# Shaping a nanobody against a Streptomyces carrier domain

The starting design is a 122-residue nanobody with no well-defined seat on its target: the modelling cannot place it with confidence. The target is a carrier domain-containing protein from Streptomyces, and the sequence shown may be just one domain of it. All structures and binding effects here are inferred by computation, not observed in experiments.

Target sequence: MTTPDPELLAVVRRHLPELTEDTEITEDSPLAELGLDSMRAVDVLFDIEDTFGVSLPDAALRPDTFNSLGGLRAALEQARVSA

Starting nanobody: QVQLAESGGGLVQAGGSLRLSCAASGRTDSLSRMGWFRQAPGKERDFVAGISLYSGRTYYADSVKGRFTITRDNYKNTLYLQMDSLKPEDTAVYYCKGIWPISGYFEFGVVWGQGTLVTVSS

The predicted pose of the binder on its target:
Amino acid sequence: MTTPDPELLAVVRRHLPELTEDTEITEDSPLAELGLDSMRAVDVLFDIEDTFGVSLPDAALRPDTFNSLGGLRAALEQARVSA
Amino acid sequence: QVQLAESGGGLVQAGGSLRLSCAASGRTDSLSRMGWFRQAPGKERDFVAGISLYSGRTYYADSVKGRFTITRDNYKNTLYLQMDSLKPEDTAVYYCKGIWPISGYFEFGVVWGQGTLVTVSS
């Protein structure tokens, strides 16, 4: 529960350049406090779609998706099973 | 309020090319992301290509990398998709999508165009 998917974590980290490698990000870490804003969130969505080869639904464009890595993971997992 | 209108679809032979256009009108200065999606008959709508209007970064589905190019003319508020080396599996209705922030906290408006049909024959 505390060890995020490394590939998803890498996507998020590259859009939060203010973080150091010492900053721990868990599934529950509040991404807004780590520097994620609405503009960066748009780029994270594209990057997830590119990186994981999925299409995220419009329903994923909600605050609970971007509150944490867990929200992003849930959206990604849902997109993978809806084929 | 933003409106999107696609054009440029049609019938093309495999190996051919088409250029799709998506004209944006209305409150276009708030758009943060535009992209192309496609839906083949009986399939879900799939991501094709996108561009962040914030960062300028472009993104492509693996199935179209190297063949499709997304560009934007900021002056005309028009999004383009250049489609080269077309294959029969590219046959779909292509939709333009725009996204803008509604509030300061991860809420977004979405607009879709009506779609333009691309048919690639073998």
């Amino acid at each position: 529960m505390t060890t995020p998917d490394p590939e998803l974590l890498a996507v998020v980290r590259r859009h939060l350049p203010e973080l150091t490698e010492d900053t721990e990000i868990t599934e529950d870490s509040p991404l807004a406090e780590l520097g994620l804003d609405s503009m960066r969130a748009v780029d994270v969505l594209f990057d997830i779609e590119d990186t994981f080869g999925v299409s995220l639904p419009d329903a994923a464009l909600r605050p609970d998706t971007f509150n944490s890595l867990g929200g992003l993971r849930a959206a990604l997992e849902q997109a993978r099973v809806s084929a | 309020q933003v409106q999107l209108a696609e054009s440029g679809g049609g019938l093309v032979q495999a190996g051919g090319s088409l250029r799709l256009s998506c004209a944006a009108s209305g409150r276009t200065d708030s758009l943060s992301r535009m992209g192309w999606f496609r839906q083949a008959p009986g399939k879900e709508r799939d991501f094709v290509a996108g561009i962040s209007l914030y960062s300028g970064r472009t993104y492509y589905a693996d199935s179209v990398k190297g063949r499709f190019t997304i560009t934007r003319d900021n002056y005309k508020n028009t999004l383009y998709l250049q489609m080269d080396s077309l294959k029969p599996e590219d046959t779909a209705v292509y939709y333009c999508k725009g996204i803008w922030p509604i509030s300061g906290y991860f809420e977004f408006g979405v607009v879709w165009g009506q779609g333009t049909l691309v048919t690639v024959s073998s």

Residues are numbered sequentially along each chain, not by an antibody scheme. Every edit is in the binder, and each mutant is built on and compared with the running best, which begins as the starting design.

## The CDR loops and the target helix around Val42

Q: What is the predicted verdict on Arg33Phe, in CDR1?

A: Beneficial, by a large margin. With arginine there was no reliable pose. With phenylalanine the binder settles, and the new ring lies against the target's Val42 and Phe46. A flat, nonpolar side chain probably suits this greasy stretch of helix better than a long, charged one that needs water or a polar partner. This mutant becomes the running best.

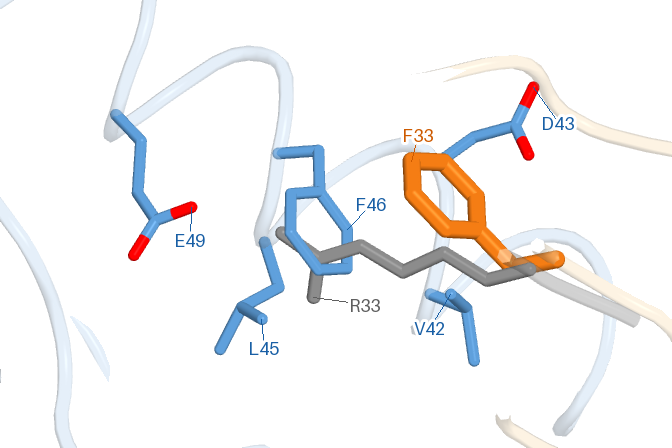
Arg33Phe near target Val42, Asp43 and Phe46, with the old side chain in gray, the new one in orange and target residues in blue. Here and below, any dashes link polar atoms that lie close in one sampled model; the text goes by what most predictions agree on, which may be fewer bonds.

Q: Should the Ser32Thr mutant, changed one position earlier, be expected to bind worse than the running best?

A: No, about the same. Serine and threonine both rest against the target's Met39, and the extra methyl group finds no new partner. Ser32 stays.

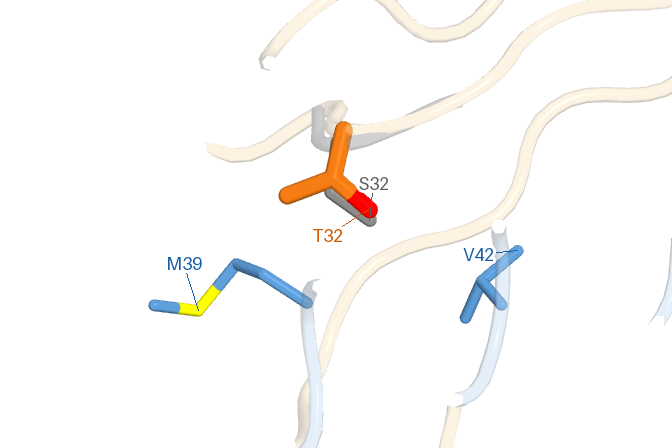
Ser32Thr beside target Met39 and Val42.

Q: Does Ile99Arg, in CDR3, give a mutant predicted to be at least as good as the running best?

A: No, it falls far short. Ile99 nestles against the target's Val42, Phe46 and Leu61, and with arginine the binder no longer has a dependable pose. Although the target is acidic overall, this patch is hydrophobic, and burying a charge there is likely to be costly. The edit is dropped.

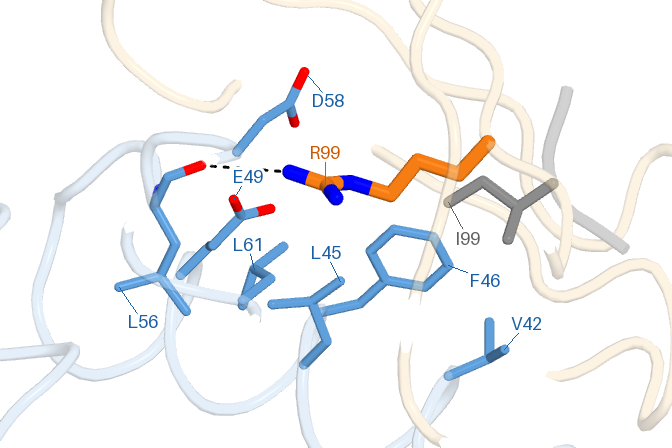
Ile99Arg among target residues including Val42, Phe46, Asp58 and Leu61.

Q: Up, down or flat: how does Ile99Asn affect predicted binding?

A: Down, steeply. The contacts with target Val42, Phe46 and Leu61 again give way to an uncertain pose. Asparagine is uncharged and close to isoleucine in size, so charge and length cannot be the whole story. Together, the two substitutions suggest that this position needs a nonpolar side chain. Ile99 stays.

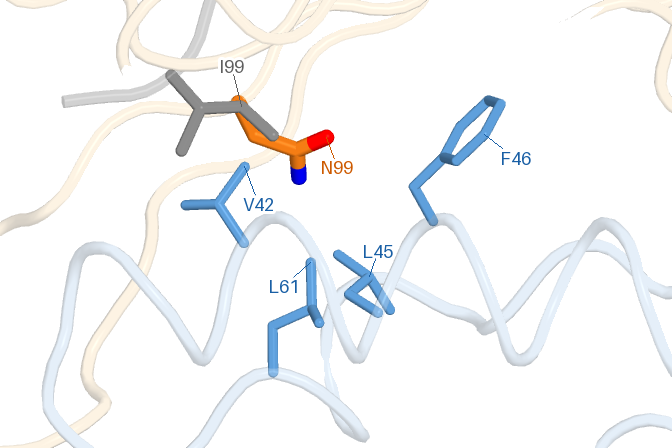
Ile99Asn with target Val42, Leu45, Phe46 and Leu61.

Q: Back in CDR1, what is the computed verdict on Ser32Arg?

A: Neutral. Arginine leans on the target's Met39 as serine did. Elsewhere, the binder's Phe47 picks up a contact with target Ser55, to no evident benefit. Since position 32 accepts both threonine and a long, charged residue, it probably has room to spare and access to water. The running best is unchanged.

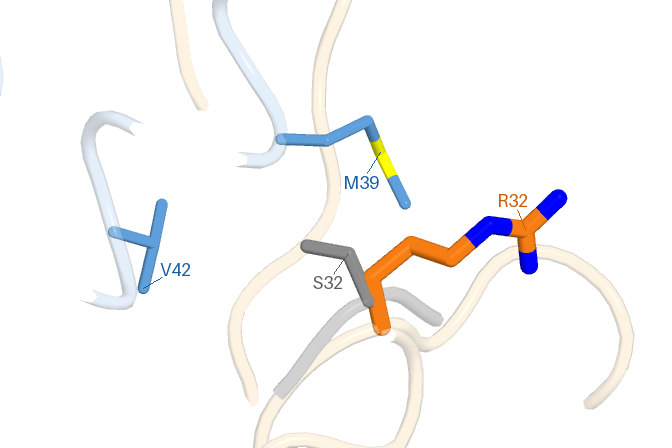
Ser32Arg beside target Met39 and Val42.

Q: Is the Ser52Lys mutant, changed in CDR2, expected to bind worse than the running best?

A: Yes, far worse. Ser52 forms a hydrogen bond with the target's Asp43. Lysine could in principle pair with that acid, but the mutant cannot be placed with any confidence. The likely trouble is length: where a short hydroxyl already reaches its partner, lysine may have nowhere to fit. The edit is discarded.

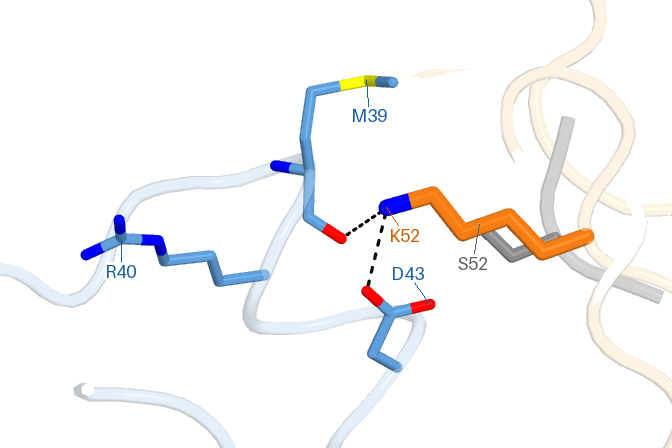
Ser52Lys near target Met39, Arg40 and Asp43.

## The target surface from Ala32 to Asp43

Q: Does Tyr105Leu, in CDR3, meet the standard of the running best in the predictions?

A: Yes, and surpasses it. Tyrosine sat against the target's Ala32, whereas leucine only grazes Ala32, Asp37, Ser38 and Pro63. These light contacts do not explain the gain, though a smaller nonpolar residue may let the loop settle more comfortably. Leu105 is carried forward.

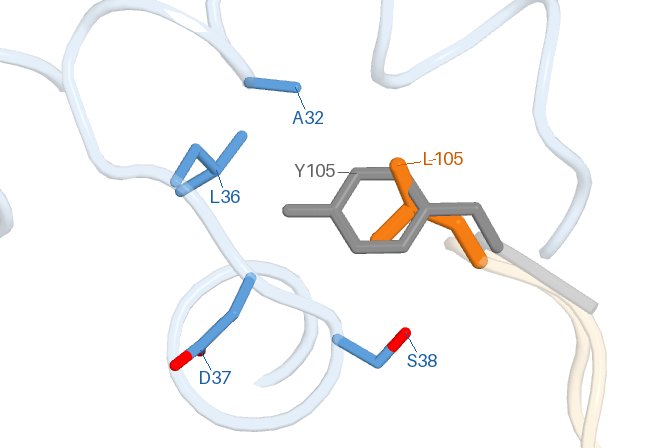
Tyr105Leu near target Ala32, Leu36, Asp37 and Ser38.

Q: Does predicted binding go up, go down or stay flat with Ser32Leu + Ser52Thr?

A: Up. Leu32 keeps the contact with target Met39 and also reaches Val42. Thr52 preserves the hydrogen bond to target Asp43 while adding close contact with Val42, Asp43 and Phe46. Some other contacts lapse: the binder's Phe33 leaves target Val42, and its Phe37 and Phe47 leave target Phe46.

Both edits plausibly help by adding nonpolar surface against the helix without giving up the hydrogen bond. Neither is tested alone, so the credit belongs to the pair, and both enter the running best.

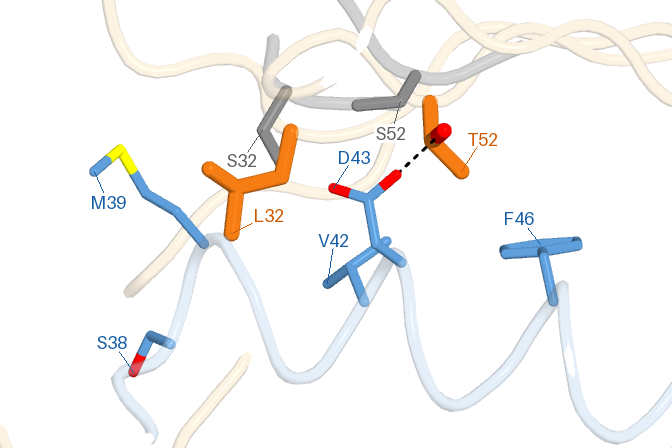
Ser32Leu + Ser52Thr against target Met39, Val42, Asp43 and Phe46.

Q: What verdict do the predictions give on Tyr54Glu + Leu105Ser?

A: Detrimental. In CDR2, Tyr54 covers the target's Met39 and Arg40. Glutamate retains only Met39, forming no salt bridge with Arg40 despite the opposite charge. Leu105, which in the running best now rests on target Asp37, becomes a serine that merely brushes Pro63. The neighbouring binder residue, Phe106, also loses its backbone hydrogen bond to target Ser38 and its contact with Pro63.

Smaller, more polar residues seem to loosen both loops, but the blame cannot be divided. Neither edit is kept.

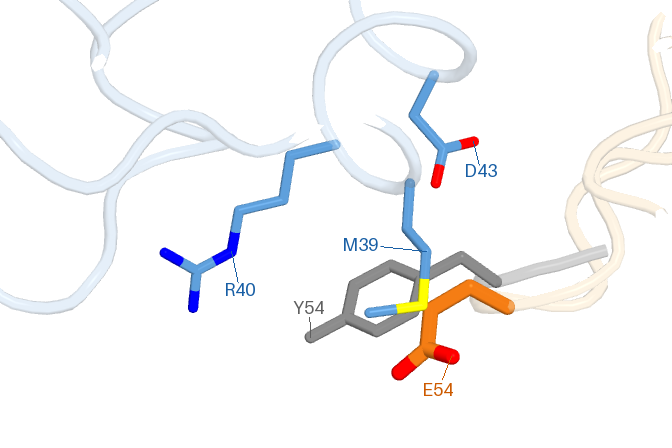
Tyr54Glu near target Met39, Arg40 and Asp43.

## CDR2 and the acidic side of the helix

Q: Should we expect the Arg57Lys mutant to bind worse than the running best?

A: No, about the same. Arg57 forms salt bridges with the target's Asp47 and Asp50, but it also lies near the positive Arg14. Lysine makes no lasting contact with the target. Lost attraction and relieved repulsion may cancel, or these salt bridges may simply be worth little. Arg57 remains.

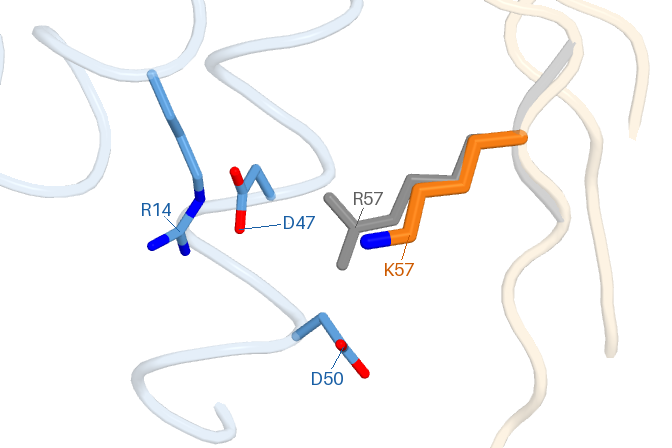
Arg57Lys with target Arg14, Asp47 and Asp50.

Q: Is the Ser55Pro + Leu105Arg mutant predicted to match or beat the running best?

A: No, it falls short. Ser55 hydrogen-bonds to the target's Asp43, which proline, lacking a donor, only skims. At position 105, arginine trades leucine's contact with target Asp37 for one with Ala32. The binder's Tyr54 also slips off target Arg40.

There are gains, as binder Tyr59 hydrogen-bonds to the side chain and backbone of target Asp43, and binder Phe47 returns to target Phe46, but they apparently do not compensate. Either edit could be responsible, and both are set aside.

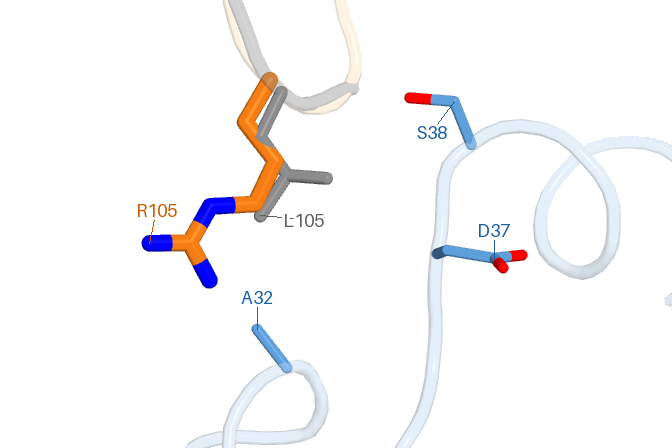
Leu105Arg near target Ala32, Asp37 and Ser38.

Q: Up, down or flat for the modelled binding of Tyr59Asp + Val110Pro?

A: Down, by a lot. Tyr59 lies across the target's Phe46, Asp47 and Asp50. Aspartate gives up that packing and puts a negative charge near Asp50. In CDR3, Pro110 keeps valine's contact with target Asp58 and adds Leu61. Elsewhere, binder Thr52 loses target Val42, and binder Arg57 is no longer close to target Arg14.

Replacing a ring with a repelled charge is a plausible cause, but proline could also distort CDR3, and this mutant does not separate the two. The running best stands.

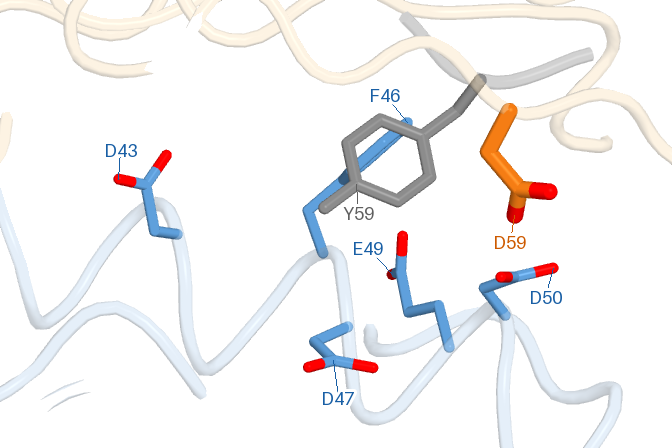
Tyr59Asp facing target Asp43, Phe46, Asp47, Glu49 and Asp50.

## CDR3 and the surface around Asp58 and Pro63

Q: What is the computed verdict on Glu107Asp + Gly109Lys?

A: Beneficial. Glu107 rests on the target's Pro63, while the shorter aspartate has only glancing contact with Ser38 and Pro63. Position 109 has no stable target partner as either glycine or lysine, so direct contacts do not account for the improvement. Added positive charge may suit the acidic target at a distance, or replacing glycine may steady the loop. Both edits are carried forward, with their separate contributions unknown.

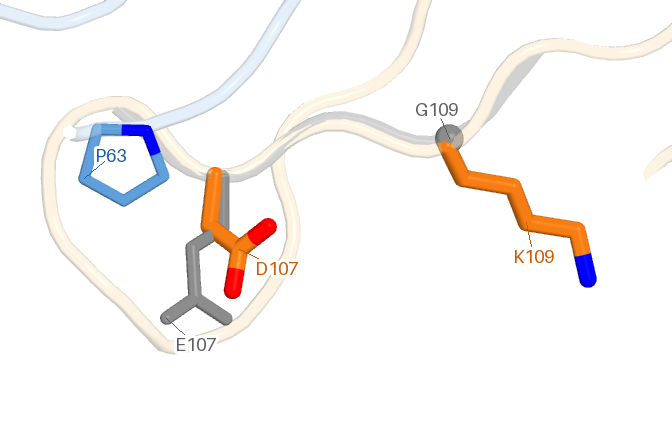
Glu107Asp + Gly109Lys near target Pro63.

Q: Is weaker binding than the running best predicted for the Phe106Tyr mutant?

A: No, it comes out about level. Phe106 is cradled by the target's Ala32, Leu36, Asp37, Ser38, Ala41, Pro63 and Phe66, with a backbone hydrogen bond to Ser38. Tyrosine keeps all of this except Ala32 and adds a hydrogen bond to the backbone of Leu36. That bond may only repay the cost of taking the hydroxyl out of water. Phe106 stays.

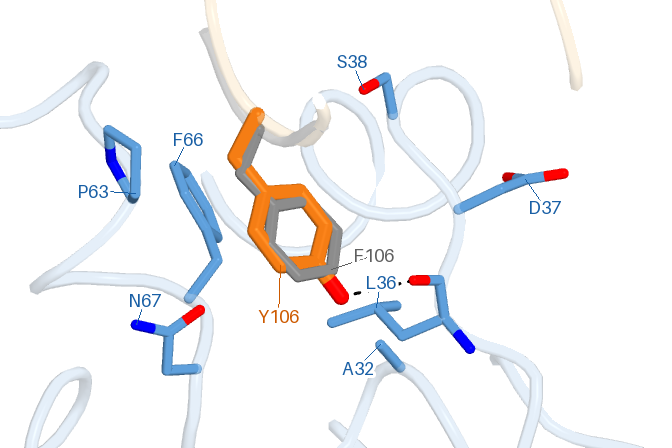
Phe106Tyr among target residues including Leu36, Ser38, Pro63 and Phe66.

Q: Does Val110Tyr clear the bar set by the running best, as modelled?

A: No, it misses by a wide margin. Valine and tyrosine both touch the target's Asp58, so the contacts leave the drop unexplained. A bulky ring may disturb the base of CDR3. Proline here was also part of a much poorer mutant, though it was not tested alone. Val110 is retained.

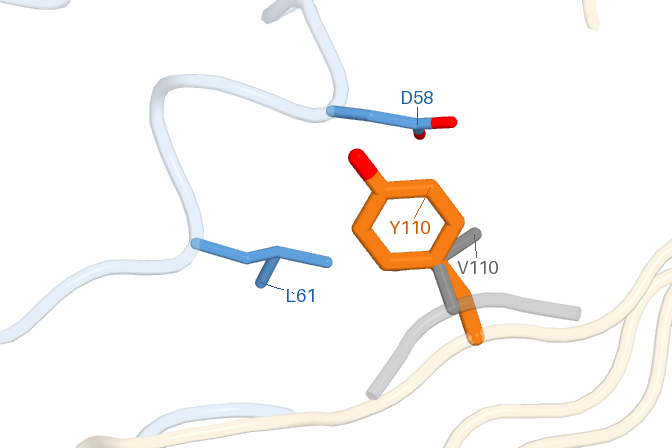
Val110Tyr beside target Asp58 and Leu61.

Q: Which way does predicted binding move with Phe33Leu + Phe106Tyr: up, down or flat?

A: Down, sharply. Leu33 touches the target's Val42 as well as Phe46, where phenylalanine touched only Phe46. Tyr106 keeps the pocket contacts and adds hydrogen bonds to the backbones of target Ala32 and Leu36. However, binder Ser55 loses its hydrogen bond to target Asp43, Arg57 its salt bridge to target Asp50, and Ile99 its contact with target Phe46.

Phe106Tyr alone was neutral on this same running best, which points to Phe33Leu, by itself or in combination. The ring at position 33 may hold the binder at an angle that lets its other residues engage. Neither edit is kept.

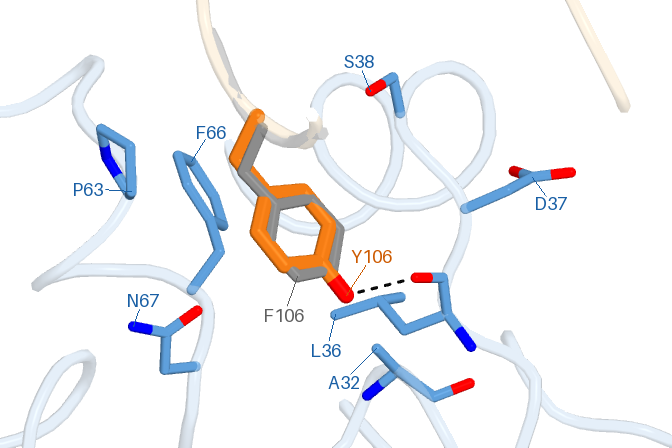
Phe106Tyr with target Ala32, Leu36, Ser38, Pro63 and Phe66.

## What the target wants from a binder

The best design overall carries Ser32Leu + Arg33Phe + Ser52Thr + Tyr105Leu + Glu107Asp + Gly109Lys. It is predicted to bind far better than the starting design, with a confidently modelled interface.

Final nanobody: QVQLAESGGGLVQAGGSLRLSCAASGRTDSLLFMGWFRQAPGKERDFVAGITLYSGRTYYADSVKGRFTITRDNYKNTLYLQMDSLKPEDTAVYYCKGIWPISGLFDFKVVWGQGTLVTVSS

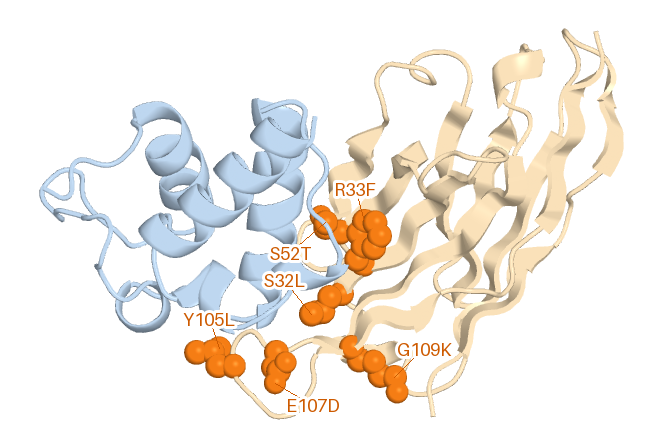
The whole final complex, with the target in pale blue, the binder in pale orange and side chains that differ from the start as orange spheres.

Above all, the predictions favor nonpolar cover for the target's Val42, Phe46 and Leu61. The binder supplies it with an aromatic ring at 33 and isoleucine at 99, supported by Leu32 and the untested Phe108. Beside this patch, an aromatic residue at 106, either phenylalanine or tyrosine, fills the pocket around target Leu36, Ala41, Pro63 and Phe66, and leucine is the preferred neighbour at 105.

Around that core, the favored design presents short hydroxyl side chains at 52 and 55 to target Asp43, and tyrosines at 54 and 59 to the helix surface, although the evidence for 54, 55 and 59 comes from paired edits. Binder Lys97 and Trp112, both untested, engage target Asp58, with a compact valine at 110 alongside. Position 32 is tolerant, and 57 accepts lysine or arginine.

The predictions argue against arginine or leucine at 33, polar or charged residues at 99, lysine at 52, tyrosine at 110 and, less certainly, an acid at 59. Positive charge appears acceptable at the margins of this acidic target, but the hydrophobic centre favors close-fitting nonpolar side chains.